# Substitutions in a minibinder against a response regulator

The target was a response regulator from Actinomycetes, or possibly one domain of it.

Target sequence: MDTQDVLDRPARRRPPTVLLVEDEDDQRELVTVYLRRSGCEVISAPSAEAGLDLIEGVDLDLAVVDLRLPGMSGWTLSSALHERDPRCPIVVTSVLDLESYPPAHTALPKPFSIGQLRTALGRLLPHWSPT

Starting minibinder: RKLSEEELFEEARLLFVKFKLFKRAGPDSYKKFIENMEDDELEDFIFIALSILDFLLKLDYEDFPFFKNKEEYDEFIDFIKELLDFAFFVRERR

In silico complex, binder last:
Amino acid sequence: MDTQDVLDRPARRRPPTVLLVEDEDDQRELVTVYLRRSGCEVISAPSAEAGLDLIEGVDLDLAVVDLRLPGMSGWTLSSALHERDPRCPIVVTSVLDLESYPPAHTALPKPFSIGQLRTALGRLLPHWSPT
Amino acid sequence: RKLSEEELFEEARLLFVKFKLFKRAGPDSYKKFIENMEDDELEDFIFIALSILDFLLKLDYEDFPFFKNKEEYDEFIDFIKELLDFAFFVRERR
């Protein structure tokens, strides 16, 4: 009753739920603010393991994953998220030049602006509006 | 466009976080950040950065909970000026 219609009409649907995994507190806060200003509900975690625990039973719309994480790497996390739901887009971030990106992922090199983030959201979430 | 005092405090804090990130990434890292902005985002950024600069200059470093000392406050002000100079340069070339 509410699945097809809600997914196709963002104004009647809950805000997109976004997982953010970033180990550095200041960076995690900055990106959380960017995502919330962009109309998203944010589940933020300081590690891949914590992130995976927090999304159990959650319908995740998008993930933003730092490639350099302590413990489980962002590369491993991205693979796990893809296996969990191949339809959930993944944005990978890093301060390093990446020679290649996993084929299913959008790259967002640090430092990025809120505008660059919103451009990625618009491409990856077809019913998302920047305002 | 008008920013409230609370909005100015928050924007200054967020820019200070970026300042720390740019320091770790290298002295010219902010340039790529500016160059990658679209025209309307660049104009908004310039307005916000000018507003933050004016706000900082009217107060003392002790009025902000995120500066360790006056030197860090002075460094941040110098950074904002440098950031604005480059942002103006980029805008003029568009």
């Amino acid at each position: 009753m509410d699945t097809q219609d809600v997914l196709d009409r963002p104004a009647r649907r809950r805000p997109p739920t976004v997982l953010l995994v970033e180990d550095e507190d200041d960076q995690r806060e900055l990106v959380t603010v960017y995502l919330r200003r962009s109309g998203c509900e944010v589940i933020s975690a300081p590690s891949a393991e914590a992130g995976l625990d927090l999304i159990e039973g959650v319908d995740l719309d998008l993930a933003v994953v730092d490639l350099r994480l302590p413990g489980m790497s962002g590369w491993t996390l991205s693979s796990a998220l893809h296996e969990r739901d191949p339809r959930c887009p993944i944005v990978v971030t890093s301060v390093l030049d990446l020679e290649s990106y996993p084929p299913a992922h959008t790259a967002l090199p640090k430092p990025f602006s809120i505008g660059q983030l919103r451009t990625a959201l618009g491409r990856l979430l077809p019913h998302w509006s920047p305002t | 466009r008008k920013l409230s005092e609370e909005e100015l405090f928050e924007e200054a804090r967020l820019l200070f976080v970026k300042f720390k990130l740019f320091k770790r990434a290298g002295p010219d890292s902010y340039k790529k950040f500016i160059e990658n902005m679209e025209d309307d985002e660049l104009e908004d950024f310039i307005f916000i950065a000018l507003s933050i600069l004016d706000f900082l200059l009217k107060l003392d470093y002790e009025d902000f909970p995120f500066f360790k000392n006056k030197e860090e406050y002075d460094e941040f002000i110098d950074f904002i000026k440098e950031l604005l100079d480059f942002a103006f340069f980029v805008r003029e070339r568009r």

All structures and binding outcomes here were predicted by computation, and none was measured.

## Helix 1 and the target's helical face

The first mutant changed binder Leu14 to Ile. In the starting design, which served as the initial incumbent, this helix 1 leucine rested against target Leu30 and Val33. Judged against the incumbent, the mutant's predicted hold on the target was looser. No reliable bound structure emerged. Isoleucine is just as hydrophobic but branches nearer the backbone, so shape probably mattered here.

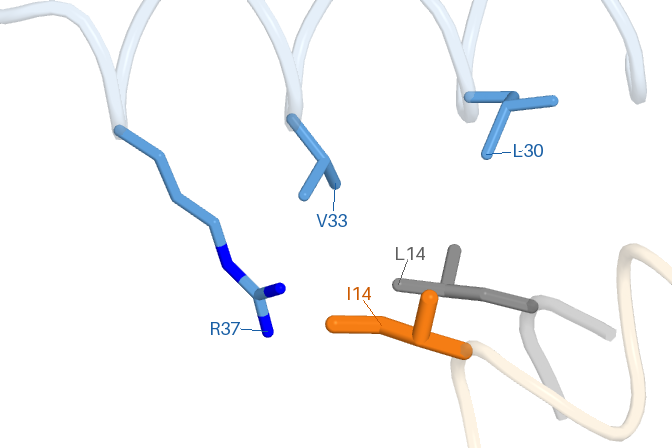
Binder Leu14 to Ile, with the old side chain in gray, the new one in orange, and target Leu30, Val33 and Arg37 in blue. Dashes in these pictures mark polar contacts in a single prediction; the text counts only contacts that most of the models share.

Binder Glu11 to Ser replaced a helix 1 residue that formed a salt bridge with target Arg37. Against the incumbent, it lost heavily on predicted affinity. The complex could not be modelled with confidence, but a short, neutral serine presumably could not stand in for the carboxylate.

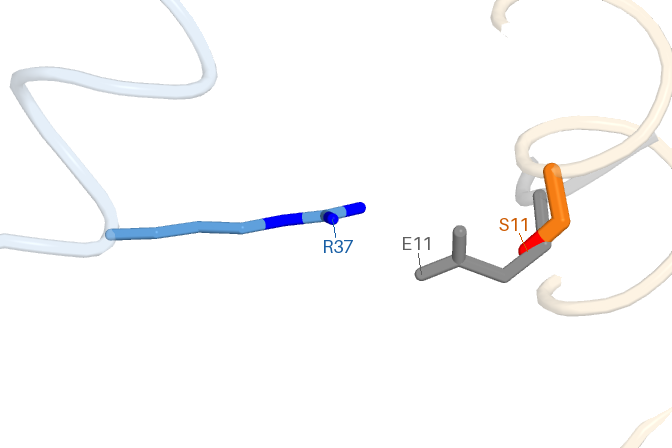
Binder Glu11 to Ser, beside target Arg37.

## The target's loop and the helices nearby

A double mutant changed binder Val17 to Asn and Phe33 to Thr. Val17, on helix 1, lay against target Asp26 and Leu30, while Phe33, on helix 2, met the target's loop at Phe112 and Ser113. The pair was predicted to make a far poorer binder than the incumbent. Its placement on the target was uncertain. Both substitutions gave up hydrophobic surface, a plausible cause, although their effects could not be separated.

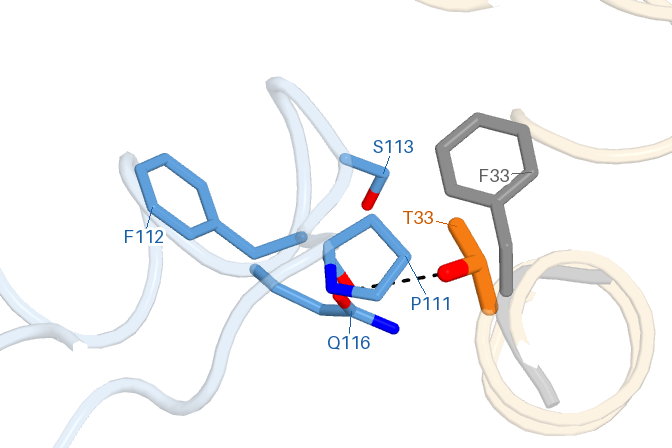
Binder Phe33 to Thr, with target Pro111, Phe112, Ser113 and Gln116.

Binder Glu41 to Leu altered a helix 3 residue that hydrogen-bonded to target Ser113 and to the backbone of target Gly115. Computed binding was severely impaired. There was no dependable model of the complex, but a leucine side chain cannot make hydrogen bonds and probably left those polar groups without a partner.

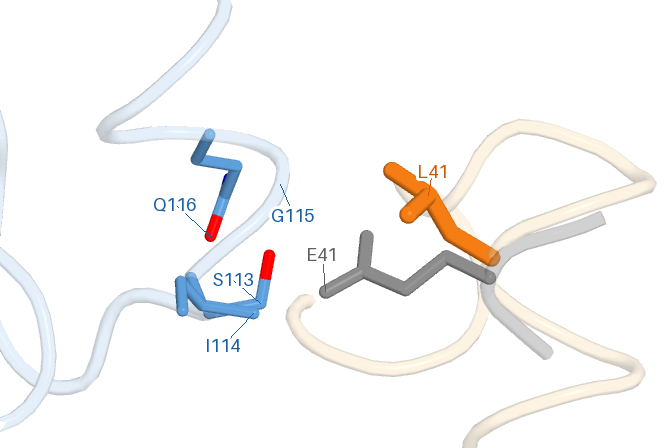
Binder Glu41 to Leu, with target Ser113, Ile114, Gly115 and Gln116.

## Around target Arg37

Binder Glu11 to Val put a small hydrophobic residue in place of the salt-bridge partner of target Arg37. In the prediction, this left a much weaker binder. No trustworthy bound arrangement was found. Valine is a poor helix former, but the similar result with serine pointed to the missing charge.

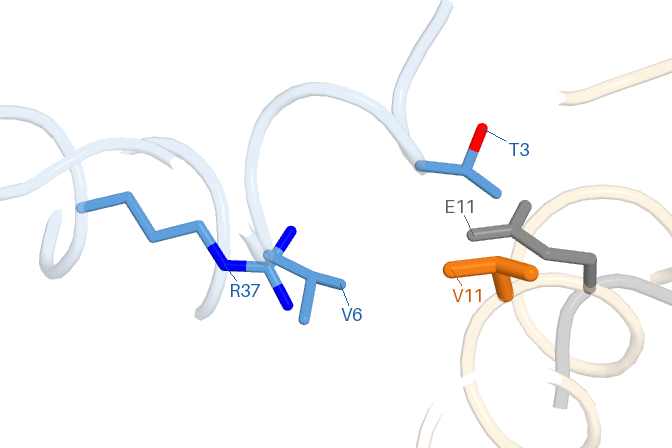
Binder Glu11 to Val, with target Thr3, Val6 and Arg37.

Binder Glu11 to Ala trimmed the same partner of target Arg37 to a methyl group. The substitution hurt predicted binding badly, and the binder's position was again unresolved. Because alanine favors helices, the lost salt bridge was a likelier explanation than a destabilized helix.

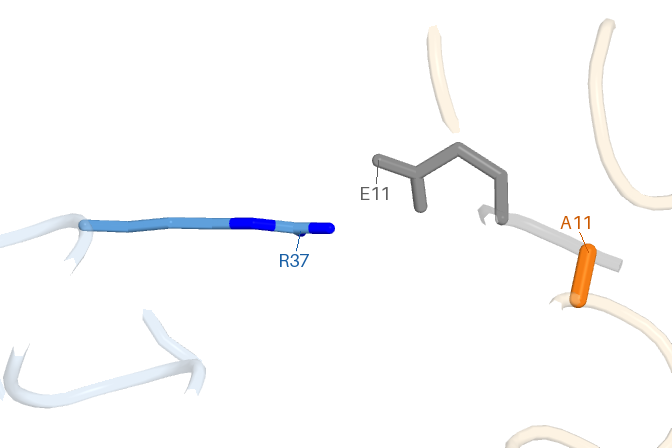
Binder Glu11 to Ala, beside target Arg37.

Binder Glu10 to Tyr changed the neighboring residue, which only grazed target Val33 and Arg37. The modelled hold was about as firm as the incumbent's, and the starting design stayed in place. Tyr10 hydrogen-bonded to target Glu29 and leaned on target Val33. Binder Arg13 gained a salt bridge to target Asp26, and binder Val17 and Leu21 reached target Gln27 and Pro111, respectively. Binder Leu14, however, lost touch with Val33, which may have offset these gains.

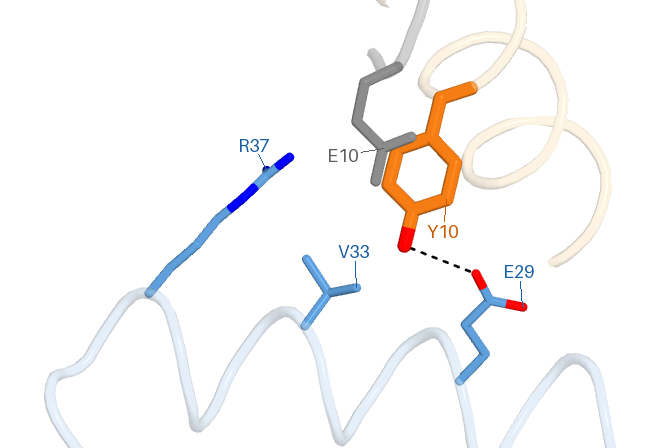
Binder Glu10 to Tyr, with target Glu29, Val33 and Arg37.

## Between the target's helical face and its loop

Binder Leu21 to Gln replaced a helix 1 residue that sat against target Gln27. This mutant won on predicted affinity by a wide margin and became the incumbent. Gln21 lay against target Pro111, binder Val17 picked up a contact with Gln27, and binder Lys18 lost its hydrogen bond to target Tyr34. An amide may have suited the partly polar surroundings better than leucine, though the contacts did not fully explain so large a gain.

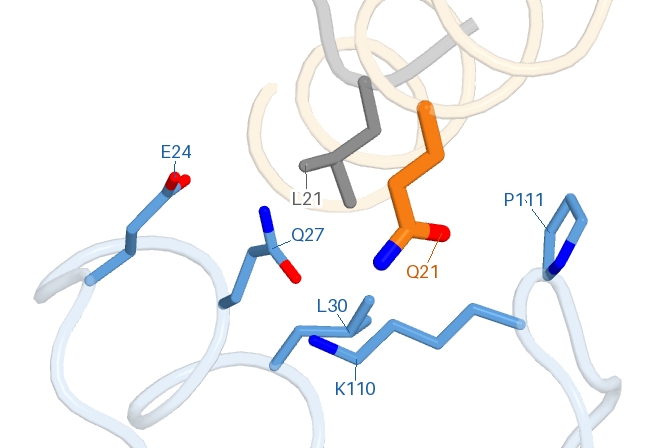
Binder Leu21 to Gln, with target Glu24, Gln27, Leu30, Lys110 and Pro111.

With Gln21 carried forward, binder Glu41 to Thr shortened the residue that hydrogen-bonded to target Ser113 and the Gly115 backbone. The mutant was expected to bind far more poorly than the incumbent. Thr41 made no consistent contact with the target, which suggested that polarity was not enough without glutamate's reach or charge.

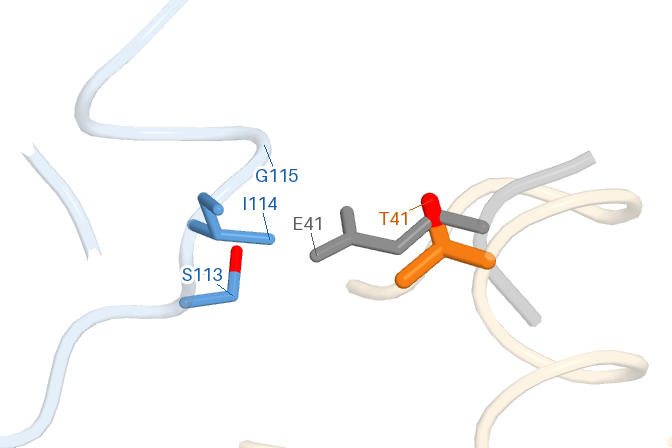
Binder Glu41 to Thr, with target Ser113, Ile114 and Gly115.

Binder Arg13 to Lys and Lys18 to Ile came together on helix 1. Arg13 lay against target Glu29 and formed a salt bridge with it, while Lys18 touched target Leu30 and, in this incumbent, hydrogen-bonded to the backbone of target Phe112. Predicted binding improved, and both substitutions entered the incumbent. Lys13 kept the salt bridge, Ile18 lightly brushed target Leu30 and Tyr34, and binder Phe33 gained a contact with target Pro111. Removing a charge beside Leu30 may have helped, but neither substitution was tested alone.

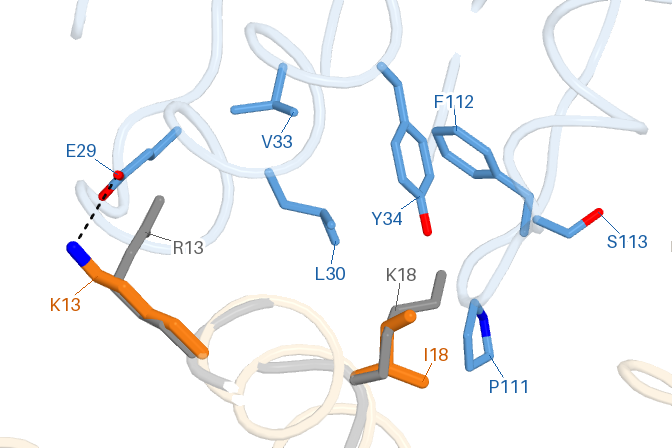
Binder Arg13 to Lys and Lys18 to Ile, with target residues including Glu29, Leu30, Tyr34 and Phe112.

Another double mutant combined binder Asn36 to Tyr with Glu41 to Thr. Asn36, on helix 2, just reached target Gln116, and Glu41 still hydrogen-bonded to target Ser113 and Gly115. The pair left a weaker binder in the prediction and was dropped. Tyr36 settled against Gln116, Thr41 against Gly115, and binder Met37 against Ser113, apparently without making up for the lost hydrogen bonds. The setback was smaller than with Thr41 alone, but the incumbent had changed too, so Tyr36 could not be credited.

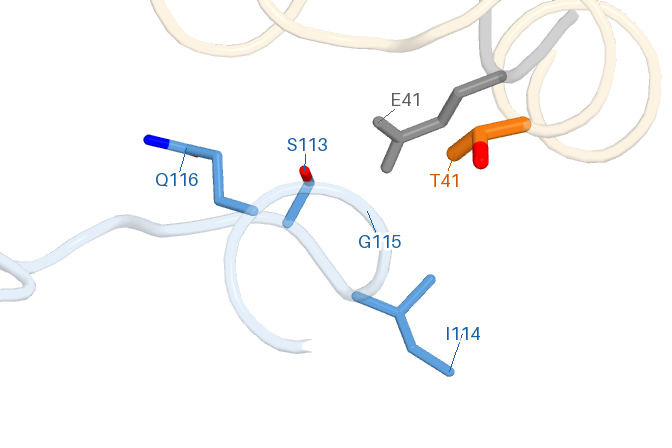
Binder Glu41 to Thr, with target Ser113, Ile114, Gly115 and Gln116.

## Target Leu30, Val33 and Arg37

Binder Glu10 to Lys reversed a charge at the fringe of target Val33 and Arg37. The substitution was roughly neutral for computed binding and was not kept. Lys10 came close to the like charge of Arg37, perhaps at little cost because water screens charges at the rim of an interface.

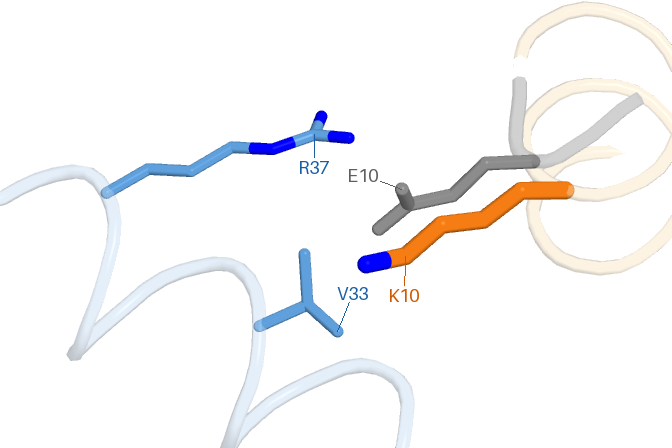
Binder Glu10 to Lys, with target Val33 and Arg37.

Binder Glu11 to Trp exchanged the carboxylate paired with target Arg37 for a large aromatic group. The predicted grip was far looser than the incumbent's. Trp11 did lie against Arg37, but that contact seemed no substitute for a salt bridge, consistent with the serine, valine and alanine mutants.

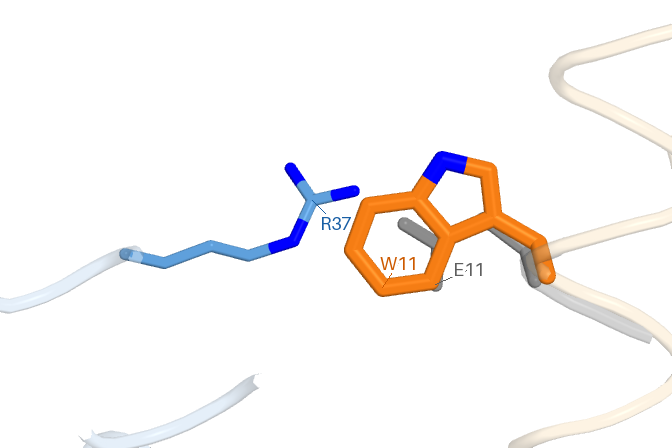
Binder Glu11 to Trp, beside target Arg37.

Binder Leu14 to Glu placed a charge where leucine had covered target Leu30 and Val33. The mutant lost by a large margin on modelled affinity. Glu14 still met Leu30 and formed a salt bridge with target Arg37, but no longer covered Val33. The new ion pair probably could not repay the cost of putting a carboxylate on a hydrophobic patch.

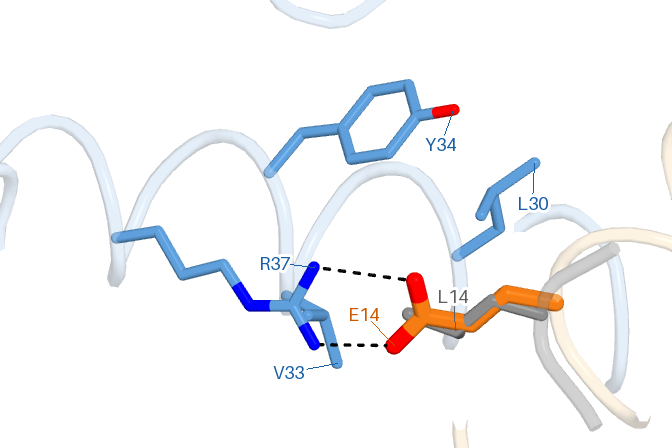
Binder Leu14 to Glu, with target Leu30, Val33, Tyr34 and Arg37.

## Around target Pro111

Binder Phe33 to Leu replaced the ring that spanned target Pro111, Phe112 and Ser113. The prediction was a much poorer binder than the incumbent. Leu33 kept Phe112 and Ser113 but not Pro111, and binder Gln21 lost a hydrogen bond to target Gln27 that was present in this incumbent. The loop appeared to need the breadth of an aromatic ring as well as hydrophobicity.

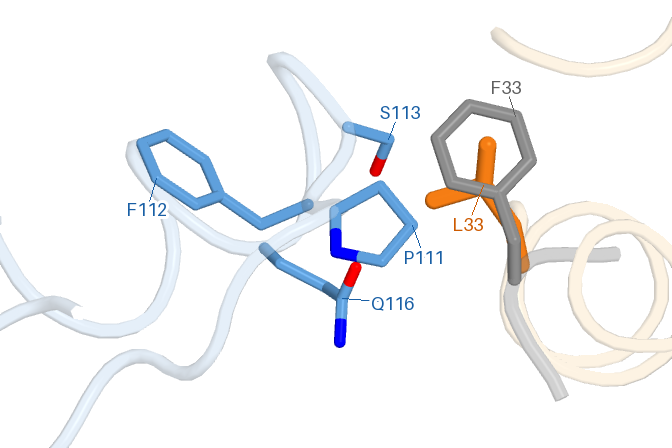
Binder Phe33 to Leu, with target Pro111, Phe112, Ser113 and Gln116.

Binder Gln21 to Glu added a charge to the residue that hydrogen-bonded to target Gln27 and rested on target Pro111. Modelled binding was impaired. Glu21 kept both contacts and also pressed against Gln27, but binder Arg24 lost its salt bridge with target Glu24. A negative charge may have been unwelcome near that acidic target residue.

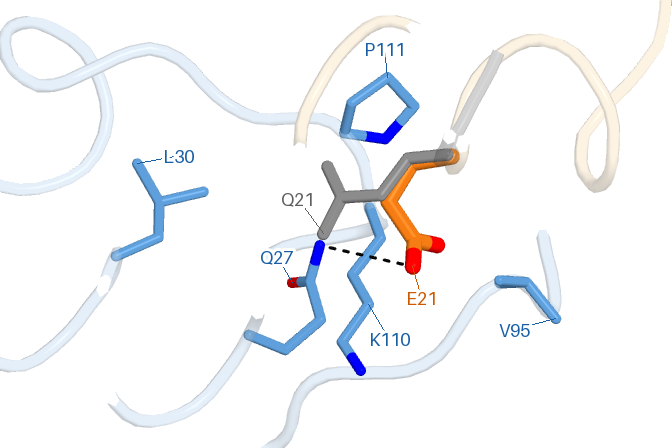
Binder Gln21 to Glu, with target Gln27, Leu30, Val95, Lys110 and Pro111.

## The edge along target Asp26 and Glu29

Binder Lys20 to Arg exchanged the helix 1 residue that formed a salt bridge with target Asp26. This left an about equally good binder in the prediction, so Lys20 stayed. Arg20 made the same bridge, suggesting that either positive side chain would serve.

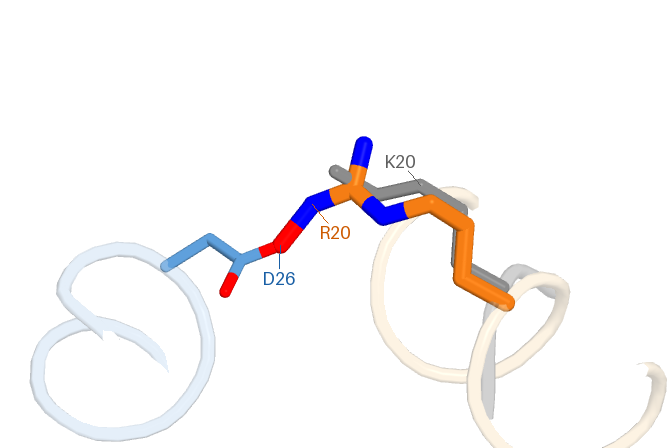
Binder Lys20 to Arg, beside target Asp26.

Binder Glu10 to Leu put a hydrophobic residue where glutamate had skimmed target Val33 and Arg37. The substitution helped predicted binding and was kept. Leu10 made only glancing contact with target Glu29 and Arg37, while binder Lys13 now lay against Glu29 as well as pairing with its charge. These contacts did not clearly explain the gain, and neither did removing the negative charge, since tyrosine and lysine had done that too. Leucine's strong preference for helices may have contributed.

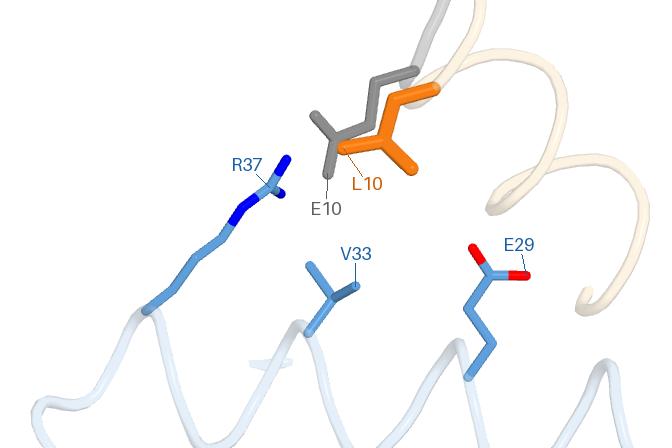
Binder Glu10 to Leu, with target Glu29, Val33 and Arg37.

## The whole interface

The best design carried Glu10 to Leu, Arg13 to Lys, Lys18 to Ile and Leu21 to Gln. It was predicted to bind far better than the starting design, and its interface was modelled with confidence.

Final minibinder: RKLSEEELFLEAKLLFVIFKQFKRAGPDSYKKFIENMEDDELEDFIFIALSILDFLLKLDYEDFPFFKNKEEYDEFIDFIKELLDFAFFVRERR

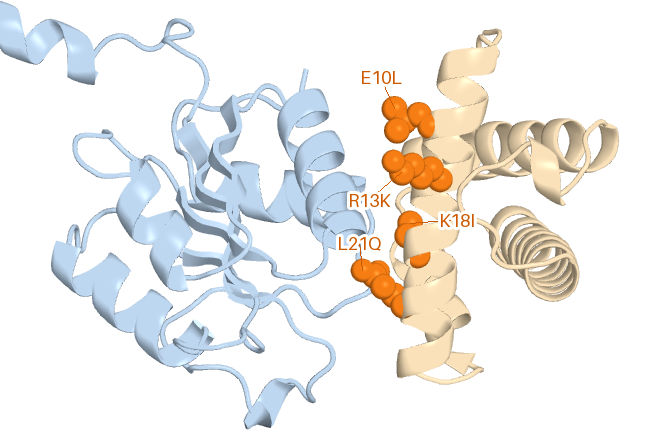
The final complex, with the target in pale blue, the binder in pale orange, and the side chains that differ from the start as orange spheres.

The predictions favored a binder that engaged both the target's helical face and its loop. On the helical face, they favored binder Glu11 opposite target Arg37 and binder Leu14 on target Leu30 and Val33, with binder Val17 and Ile18 adding hydrophobic cover to Leu30. Positive side chains at binder positions 13, 20 and 24 paired with target Glu29, Asp26 and Glu24, respectively.

Toward the loop, they favored a neutral amide at binder position 21, between target Gln27 and Pro111. Binder Phe33 laid its ring across target Pro111 to Ser113, and binder Glu41 supplied a long hydrogen-bond acceptor for target Ser113 and the Gly115 backbone. Binder Phe22 and Asn36 added contacts with target Pro111 and Gln116.

The choices to avoid in the binder, according to the predictions, were an uncharged residue at 11, isoleucine or an acid at 14, leucine or an acid at 21, a smaller nonaromatic residue at 33, and a short or nonpolar one at 41. Position 10 was tolerant, with leucine the most favorable residue tried there.